# Side-chain swaps in an antibody Fv modelled against a GFA family protein

The target is a GFA family protein from Rhodospirillales.

Target sequence: MTTGTCHCGAVKVTLAEQPAWVSDCNCSICRRYGVLWSYFTAKTVKTEASPEALARYSWGRKQLNFVHCKSCGCVMWWERAMPDPEKKMGVNMRMFDPAVLAAAQVEKLDGASDW

Starting Fv, numbered sequentially along each chain: VH: QVQLVQSGAEVKKPGASVKVSCKASGYTFTDHGISWVRQAPGQGLEWMGVINPGYEPRYAQKLQGRVTMTTDTSTSTAYMELRSLRSDDTAVYYCARIGHHDKMVWGQGTTVTVSS VL: DIQMTQSPSSLSASVGDRVTITCRASEDINFFVSWYQQKPGKAPKLLIYAADDLDTGVPSRFSGSGSGTDFTLTISSLQPEDFATYYCQQVLTKKTFGQGTKLEIK

Co-folded model of the target and the binder:
């Protein structure tokens, strides 16, 4: 198990295992966030925050919410606007100990032209 | 409403060049890349390349050296130029806007015929 | 470049049949696969993105599955409008397509 937090500690994310690789997505929103994503089935990801600690941003067809800490602004994960524990979510791996990223392979994702 | 409108059909001789335009509307042009895909008569889809905002274009290896993809942000238009045309370049050429968290939209296609 | 091997190349089926089309990537592409339907004279239509997510307006009889290198498109009960050619596409990098599967009326 490995746990990441936002800068102020109000929001935590726990993963069962470290990811083998992360994606560096170049789409409009992802490049602005500067995020490195890993993807998991939502039910396998434990999130810990009071509802008041979170803020959400969506755009386009509004199928996804980008979830960030309301206080410190760190982008923590994206999730589906319509929850489904069997579907994927993306976790910002920059919120974890740097050793987790150092062990992962970084893959460039052409997300500006993607799905 | 997102739309991609492509230039009209072209007839070319072997050895010539063709430049197909793709005018985008209904979204912020610089927020999404444009992919180009072609389809020869009776054949499958062939990815040609992509131009992402702020990045160098990336091309299919078999077309490297013969294709150039550009954009003009002032007119929200993407361009694909294919040089040194051969008869096997006869195809319908599509532009497509795709996005990581948004719906793919295709242009209507541009028929390019290369014949002697 | 990542190769996508799609099978079968053609398939005959009847209305009401369950149909399965597969796609194999030459390397691990996580869930970065899209599936398209194309009818003659038309641009391809996105059906499935991210391996198993239906695009808006796509009927629920379509489903996708898989991760890593092996992916499947399933149509649970064929309708007359489903006879078309189907393509997988890896969308990690350089977006290569499978060869296509032509689905015909038996």
């Amino acid at each position: 198990m490995t746990t990441g937090t936002c800068h102020c500690g109000a929001v935590k994310v726990t993963l069962a295992e470290q990811p083998a690789w992360v994606s560096d997505c170049n789409c409009s929103i992802c490049r602005r966030y500067g995020v490195l994503w890993s993807y998991f089935t939502a039910k396998t990801v434990k999130t810990e925050a009071s509802p008041e600690a979170l803020a959400r941003y969506s755009w386009g067809r509004k199928q996804l919410n980008f979830v960030h800490c309301k206080s410190c602004g760190c982008v923590m994960w994206w999730e589906r606007a319509m929850p489904d524990p069997e579907k994927k979510m993306g976790v910002n791996m920059r919120m974890f100990d740097p050793a987790v990223l150092a062990a992962a392979q970084v893959e460039k994702l052409d997300g500006a032209s993607d799905w | 409403q997102v739309q991609l409108v492509q230039s009209g059909a072209e007839v070319k001789k072997p050895g010539a060049s063709v430049k197909v335009s793709c005018k985008a509307s209904g979204y912020t042009f610089t927020d999404h890349g444009i992919s180009w895909v072609r389809q020869a008569p009776g054949q499958g889809l062939e990815w040609m390349g992509v131009i992402n905002p702020g990045y160098e274009p990336r091309y299919a290896q078999k077309l490297q050296g013969r294709v150039t993809m550009t954009t003009d942000t002032s007119t929200s238009t993407a361009y694909m130029e294919l040089r040194s045309l051969r008869s096997d370049d006869t195809a319908v050429y599509y532009c497509a806007r795709i996005g990581h968290h948004d719906k793919m939209v295709w242009g209507q296609g541009t028929t390019v015929t290369v014949s002697s | 470049d990542i190769q996508m091997t799609q099978s079968p190349s053609s398939l005959s089926a009847s209305v009401g049949d369950r149909v399965t089309i597969t796609c194999r990537a030459s390397e691990d592409i996580n869930f970065f696969v899209s599936w398209y339907q194309q009818k003659p004279g038309k641009a391809p239509k996105l059906l499935i993105y991210a391996a198993d997510d239906l695009d808006t307006g796509v009927p629920s009889r379509f489903s996708g599955s898989g991760s890593g290198t092996d992916f499947t498109l399933t149509i649970s009960s064929l309708q007359p409008e489903d006879f078309a050619t189907y393509y997988c596409q890896q969308v990690l990098t350089k977006k290569t397509f499978g060869q296509g599967t032509k689905l015909e009326i038996k």

All structures and binding effects here are computed rather than measured, and may be mistaken.

## 1. Heavy H100W/light F31K

The sequence containing heavy H100W/light F31K is predicted to bind far more loosely than the starting design, which remains the incumbent. Heavy His100, in CDR-H3, lies against target Cys25, Cys27 and Trp115, and light Phe31, in CDR-L1, against target Tyr39 and Lys88. The mutant has no reliable pose. Tryptophan may be too bulky, or the new lysine may be repelled by target Lys88.

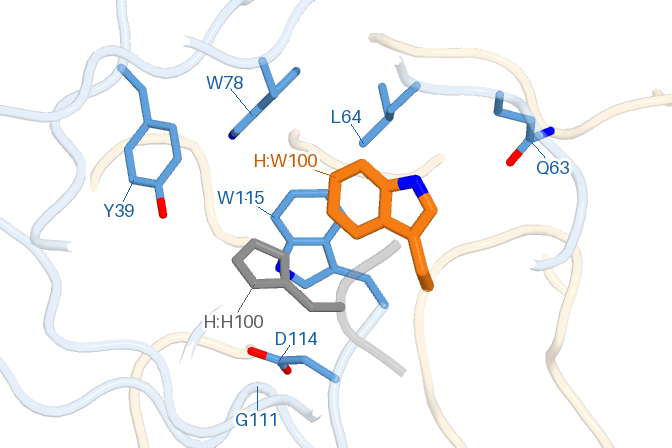
Heavy H100W overlaid on the earlier pose near target Tyr39, Trp78 and Trp115, with the old side chain gray, the new one orange and target residues blue. In every panel, a dashed line is a polar contact in that particular model; only those that persist from model to model count as bonds in the text.

## 2. Heavy N52K/light Y49L

On this prediction, heavy N52K/light Y49L would make binding much weaker. Heavy Asn52, in CDR-H2, only grazes the target, whereas light Tyr49, a framework residue, hydrogen-bonds to target Gln63 and rests on Trp115. No dependable pose emerges. Leucine lacks both ring and hydroxyl, a plausible cost, although the long lysine may also fit poorly.

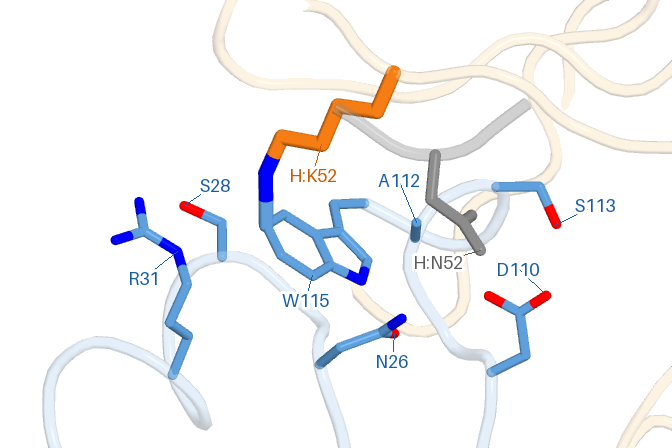
Heavy N52K with target Asn26, Asp110 and Ala112.

## 3. Light I29P/T93S

The light I29P/T93S mutant is expected to bind less avidly than the incumbent. Light Ile29 has no stable target contact, and light Thr93, in CDR-L3, hydrogen-bonds to target Asp110. The mutant cannot be placed with confidence. Since serine retains a hydroxyl, distortion of CDR-L1 by proline is a reasonable but untested explanation.

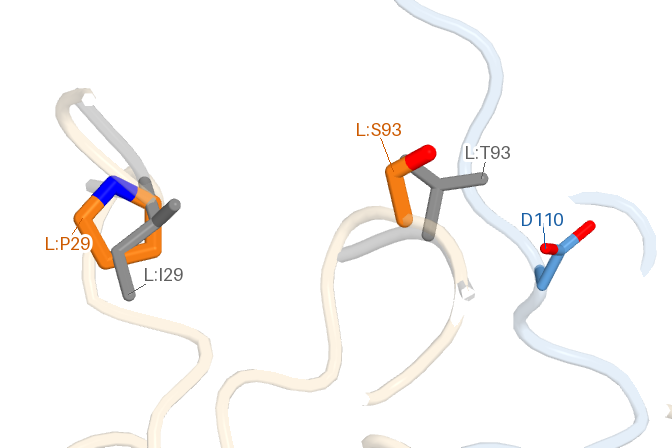
Light I29P/T93S overlaid on the earlier pose, with target Asp110.

## 4. Heavy I98L/light D52Q/D53E

The sequence containing heavy I98L/light D52Q/D53E binds far more loosely in the model. Heavy Ile98 sits against target Ser113. In CDR-L2, light Asp52 and Asp53 form salt bridges with target Lys87 and Lys88, and Asp53 also pairs with target Arg80. The mutant's pose is uncertain. Removing one charge and extending the other could spoil the match to this basic patch, though the leucine may share the blame.

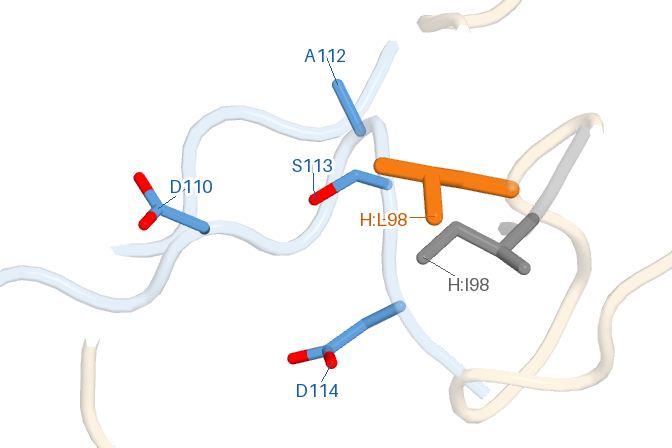
Heavy I98L overlaid on the earlier pose, with target Ala112, Ser113 and Asp114.

## 5. Light F31P/F32V

Light F31P/F32V would, by this prediction, weaken binding greatly. Between them, the two phenylalanines cover target Trp21, Tyr39, Lys88, Leu109 and Trp115. No credible pose is found once both rings are gone. Proline and valine are probably too small to cover this largely aromatic surface, and proline may also bend the loop.

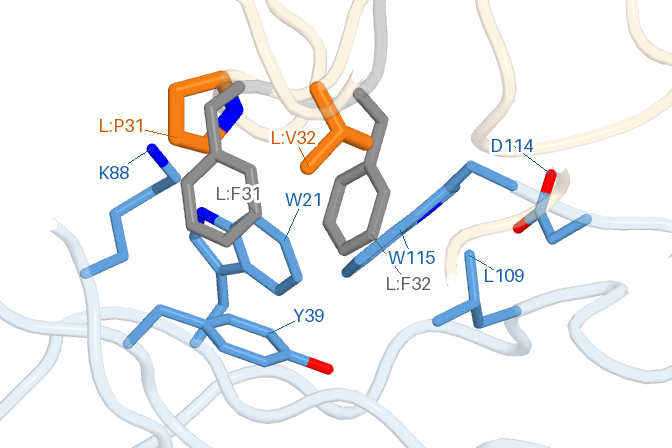
Light F31P/F32V overlaid on the earlier pose, with target Trp21, Tyr39, Leu109 and Trp115.

## 6. Heavy I98V/light A50E

The heavy I98V/light A50E mutant is expected to bind much less avidly than the incumbent. Valine trims a methyl group from heavy Ile98, beside target Ser113. Light Ala50 fits against target Trp115 while its backbone bonds to target Lys88. The mutant yields no trustworthy pose. Forcing a long, charged glutamate against the indole ring seems the more disruptive swap.

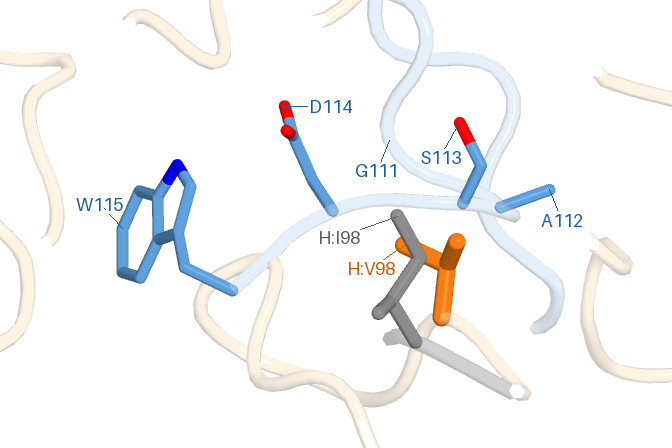
Heavy I98V overlaid on the earlier pose, with target Ser113, Asp114 and Trp115.

## 7. Heavy H101Y/light N30R

The sequence containing heavy H101Y/light N30R is predicted to bind more tightly and becomes the incumbent. Heavy His101 packs only against target Leu64, but tyrosine also reaches Cys27, Ile29, Cys30, Trp59 and Phe66, apparently filling a hydrophobic recess. Light Arg30 keeps the asparagine's contact with target Trp21 and adds a salt bridge to Glu107. Nearby, light Phe31 gains target Trp21 and light Phe32 loses target Tyr39. Both swaps add contacts, so either could contribute.

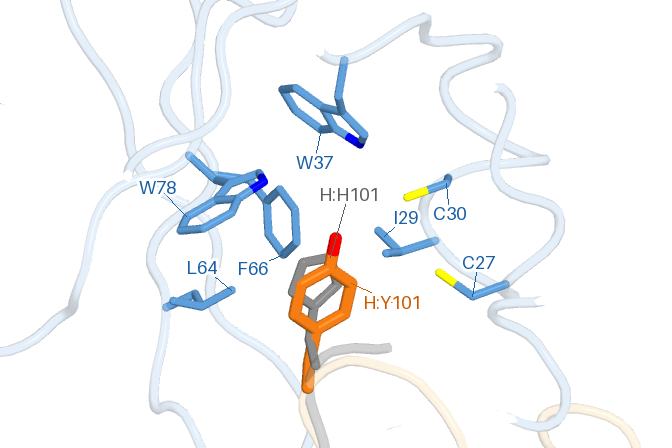
Heavy H101Y with target Cys27, Ile29, Cys30, Leu64 and Phe66.

## 8. Heavy Y55F/light L92Q

On this prediction, heavy Y55F/light L92Q would make binding far weaker. In the incumbent, heavy Tyr55 merely brushes target Arg31, and light Leu92 skims target Glu107 through Asp110. The mutant has no reliable pose. Such slight contacts do not explain so large a loss.

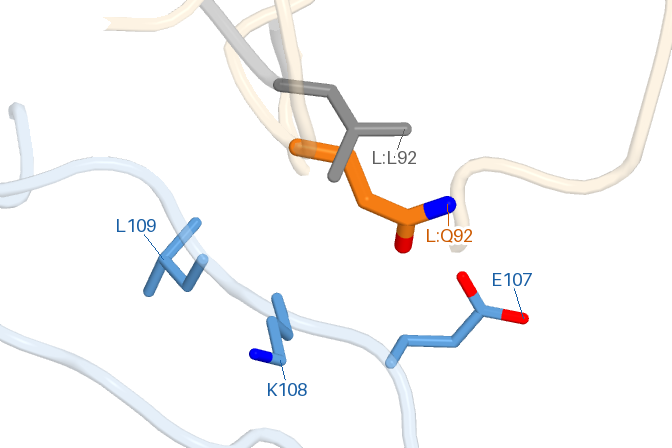
Light L92Q with target Glu107, Lys108 and Leu109.

## 9. Heavy G99D/D102Y

The heavy G99D/D102Y mutant is expected to bind less avidly than the incumbent. Heavy position 99 trades a backbone hydrogen bond with target Asp114 for a salt bridge to Arg61. Heavy position 102, previously in faint contact, now leans on target Trp115. However, heavy Ile98 loses target Ser113, and heavy His100 loses target Cys25 and its backbone bond to Gly111. The new contacts seem to come at the expense of the seating of CDR-H3.

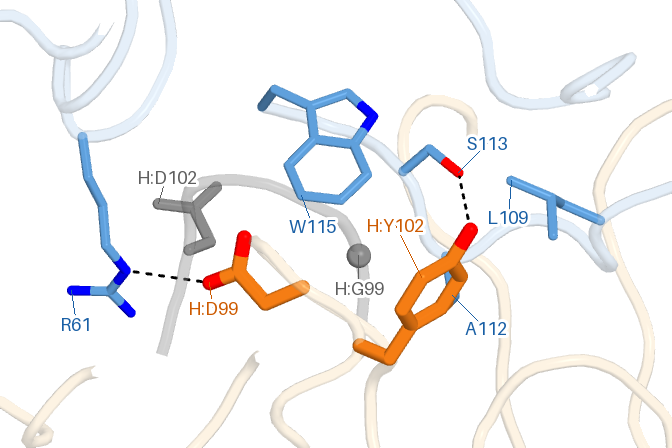
Heavy G99D/D102Y with target Arg61, Ser113 and Trp115, the earlier binder overlaid on the new pose.

## 10. Heavy P53Q/I98V/light T93R

The sequence containing heavy P53Q/I98V/light T93R binds more tightly in the model, and all three swaps are carried forward. Heavy position 53 makes no lasting target contact as either residue, and heavy Val98 meets target Ser113 and Asp114 just as isoleucine does. Light Thr93 has no stable partner in the incumbent, whereas arginine pairs with target Glu107. That salt bridge may account for the gain, although light Thr56 loses a hydrogen bond to target Gln63. Valine's acceptance here points to light A50E as the likelier problem in mutant 6.

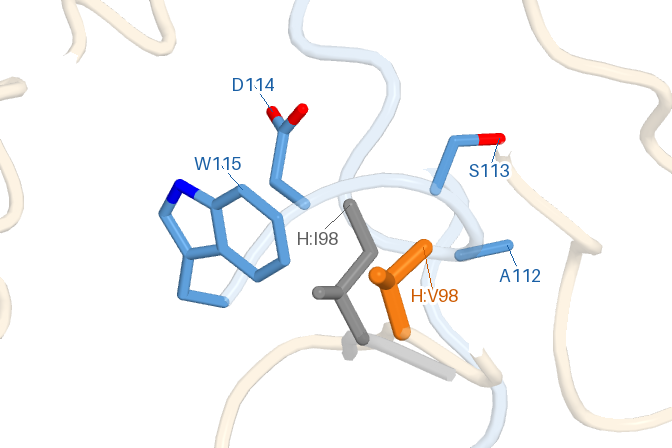
Heavy I98V with target Ala112, Ser113, Asp114 and Trp115.

## 11. Heavy N52S/G99E

Heavy N52S/G99E would, by this prediction, strengthen binding, and this mutant becomes the incumbent. Heavy position 52 exchanges a hydrogen bond to target Asp110 for one to the Ala112 backbone. Heavy Glu99 gives up glycine's backbone bond to target Asp114 but lies along Cys27, Ser28 and Trp59, bonding to both the backbone and side chain of Ser28. Its carboxylate plausibly suits this site at the start of a helix. Heavy Tyr55 gains a bond to the target Asn26 backbone and contact with Ala112, and heavy His100 reaches target Leu109, while heavy Asp31 loses its packing against target Ser28.

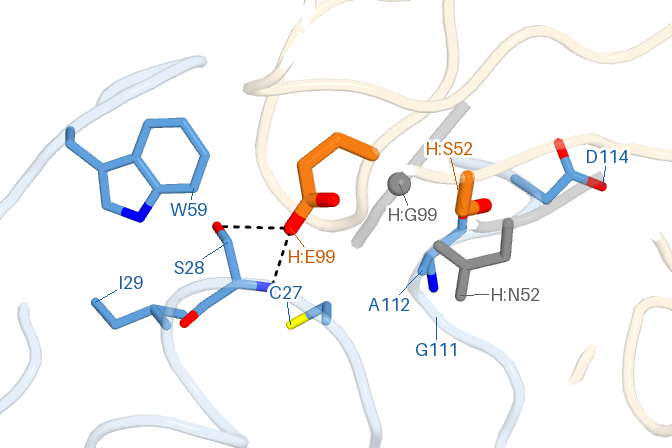
Heavy N52S/G99E with target Cys27, Ser28, Trp59 and Ala112.

## 12. Heavy E99S/light R30G

The heavy E99S/light R30G mutant is expected to bind far less avidly than the incumbent. Heavy Ser99 loses glutamate's bonds to target Ser28 and only grazes Ala112. Light Gly30 scarcely reaches target Trp21 and forfeits arginine's hydrogen bond to Gln105 and salt bridge to Glu107. The Fv shifts, and heavy Ser52 and Tyr55 lose their bonds to the target backbone. Shortening both side chains probably removes two anchors at once.

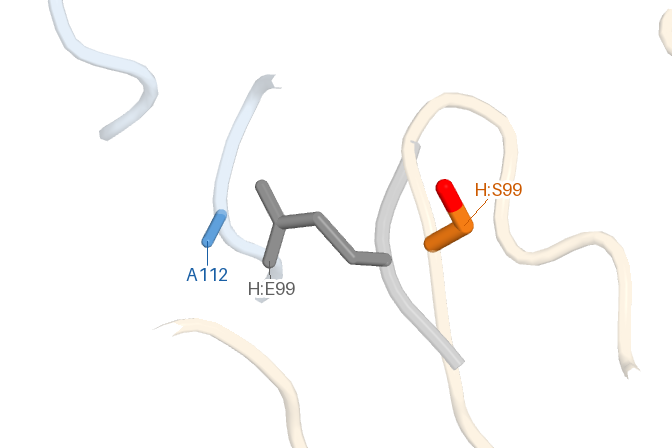
Heavy E99S with target Ala112, the earlier binder overlaid on the new pose.

## 13. Light I29V/R30T

The sequence containing light I29V/R30T is predicted to bind far more loosely. Light position 29 still has no stable target contact. Light Thr30 keeps target Trp21 but, being short and neutral, loses Gln105 and Glu107. Heavy Ser52 and Tyr55 again lose their hydrogen bonds. Together with mutant 12, this suggests that arginine's reach and charge help hold the whole Fv in position, though an indirect effect of valine remains possible.

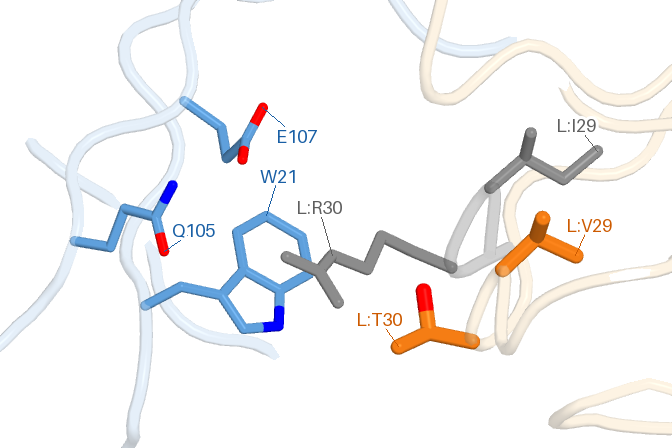
Light I29V/R30T with target Trp21, Gln105 and Glu107.

## 14. Heavy E99W/light F32Y

On this prediction, heavy E99W/light F32Y would make binding much weaker. Light Tyr32 preserves phenylalanine's contacts with target Trp21 and Leu109. Heavy Trp99, by contrast, abandons target Cys27, Ser28 and Trp59 for Trp115. Neighboring heavy His100 loses target Leu109 and its backbone bonds to Gly111 and Asp114. The bulky indole is the likelier cause, as it appears to unseat CDR-H3.

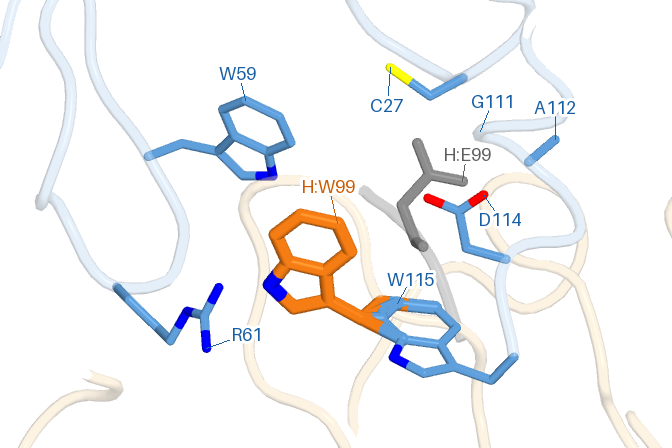
Heavy E99W with target Cys27, Trp59, Asp114 and Trp115.

## 15. Heavy Y55W/light L54F

The heavy Y55W/light L54F mutant is expected to bind less avidly than the incumbent. Light position 54 keeps its backbone bond to target Gln63. Heavy Trp55 spreads over target Asn26, Lys108, Leu109 and Asp110, but loses tyrosine's bond to the Asn26 backbone and its contact with Ala112. Heavy Ser52, heavy Tyr101 and light Arg30 also lose hydrogen bonds. Broader packing and new salt bridges from heavy Asp31 to target Arg31 and Arg32 apparently do not compensate.

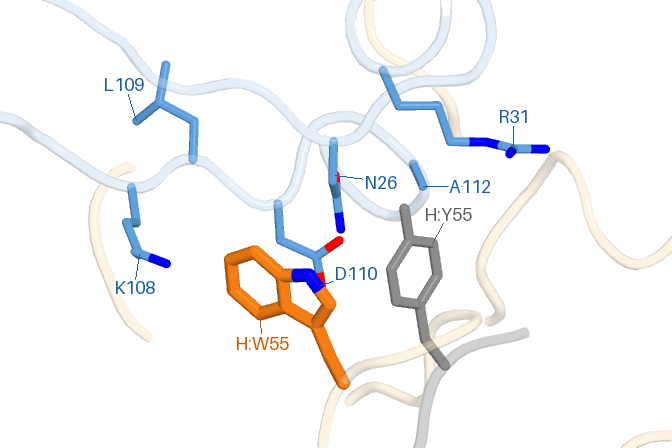
Heavy Y55W with target Asn26, Lys108, Leu109 and Asp110.

## 16. Heavy E99D/light F31Y

The sequence containing heavy E99D/light F31Y binds more loosely in the model. Heavy Asp99 retains target Trp59 and the bond to the Ser28 backbone, but loses Cys27 and the Ser28 side chain. Light Tyr31 keeps target Tyr39 and Lys88 but loses Trp21. Heavy Ser52 and Tyr55 lose their hydrogen bonds, while heavy Asp31 gains salt bridges. Aspartate may be one methylene too short, although the added hydroxyl on the light chain could also matter.

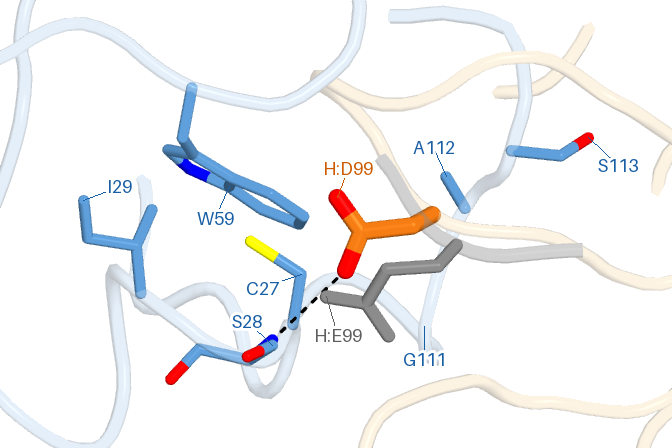
Heavy E99D with target Cys27, Ser28 and Trp59.

## 17. Heavy S35N/R58L/D102S

Heavy S35N/R58L/D102S would, by this prediction, weaken binding greatly. Heavy Asn35 adds a hydrogen bond to the backbone of target Ser113, which serine only brushes. Heavy Leu58, however, cannot maintain arginine's salt bridge to target Asp110. Heavy Ser102 loses aspartate's contacts with target Trp59 and Gly60 and the backbone bond to Arg61. The pose moves, and heavy Glu99 loses its bonds to target Ser28. These losses presumably outweigh the gain.

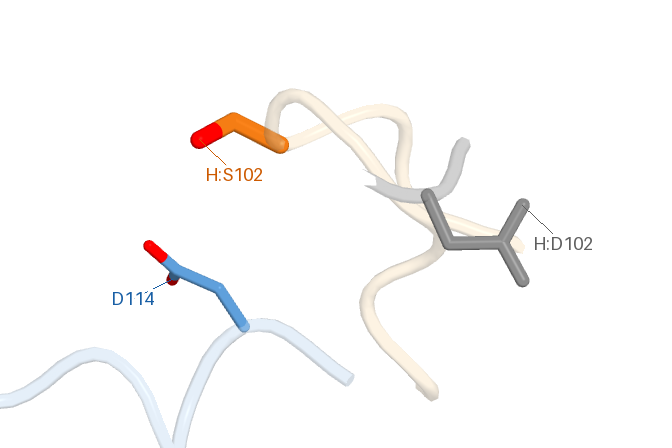
Heavy D102S with target Asp114, the earlier binder overlaid on the new pose.

## Final design and target preferences

The best design is mutant 11, which carries heavy N52S/P53Q/I98V/G99E/H101Y and light N30R/T93R. It is predicted to bind far more tightly than the starting Fv, with a confidently modelled interface.

Final Fv: VH: QVQLVQSGAEVKKPGASVKVSCKASGYTFTDHGISWVRQAPGQGLEWMGVISQGYEPRYAQKLQGRVTMTTDTSTSTAYMELRSLRSDDTAVYYCARVEHYDKMVWGQGTTVTVSS VL: DIQMTQSPSSLSASVGDRVTITCRASEDIRFFVSWYQQKPGKAPKLLIYAADDLDTGVPSRFSGSGSGTDFTLTISSLQPEDFATYYCQQVLRKKTFGQGTKLEIK

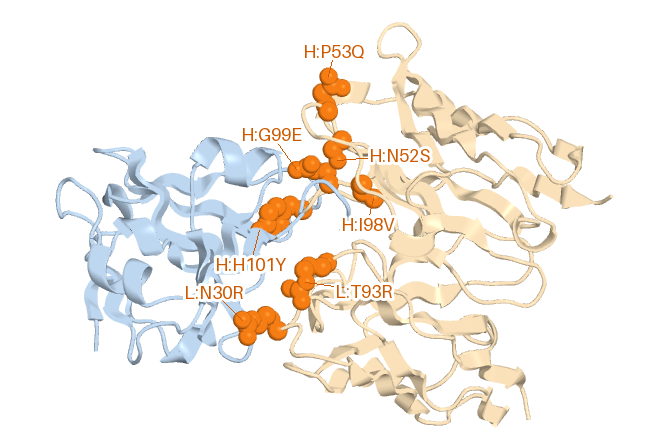
The final complex, with the target pale blue, the binder pale orange and side chains that differ from the start as orange spheres.

Because the swaps are made in groups, preferences at single positions are inferences. The predictions favor a closely seated CDR-H3: glutamate at heavy 99 to reach target Ser28, histidine at heavy 100 against target Cys25, Cys27 and Trp115, tyrosine at heavy 101 in the hydrophobic recess, and aspartate at heavy 102 beside target Trp59. Serine at heavy 52 and tyrosine at heavy 55 add hydrogen bonds to the target backbone.

On the light chain, they favor phenylalanines at 31 and 32 over the surface around target Trp21, with Tyr49 and a small Ala50 against target Trp115. They also favor complementary charges: light Arg30 at target Glu107, heavy Arg58 at target Asp110, and light Asp52 and Asp53 at target Arg80 and Lys88. The case for light Arg93 is weaker, since its salt bridge is not among the final contacts.

The predictions disfavor tryptophan at heavy 55, 99 or 100, proline in CDR-L1, shortening heavy Glu99 or light Arg30, and new contacts gained at the cost of the hydrogen bonds that seat the heavy-chain loops.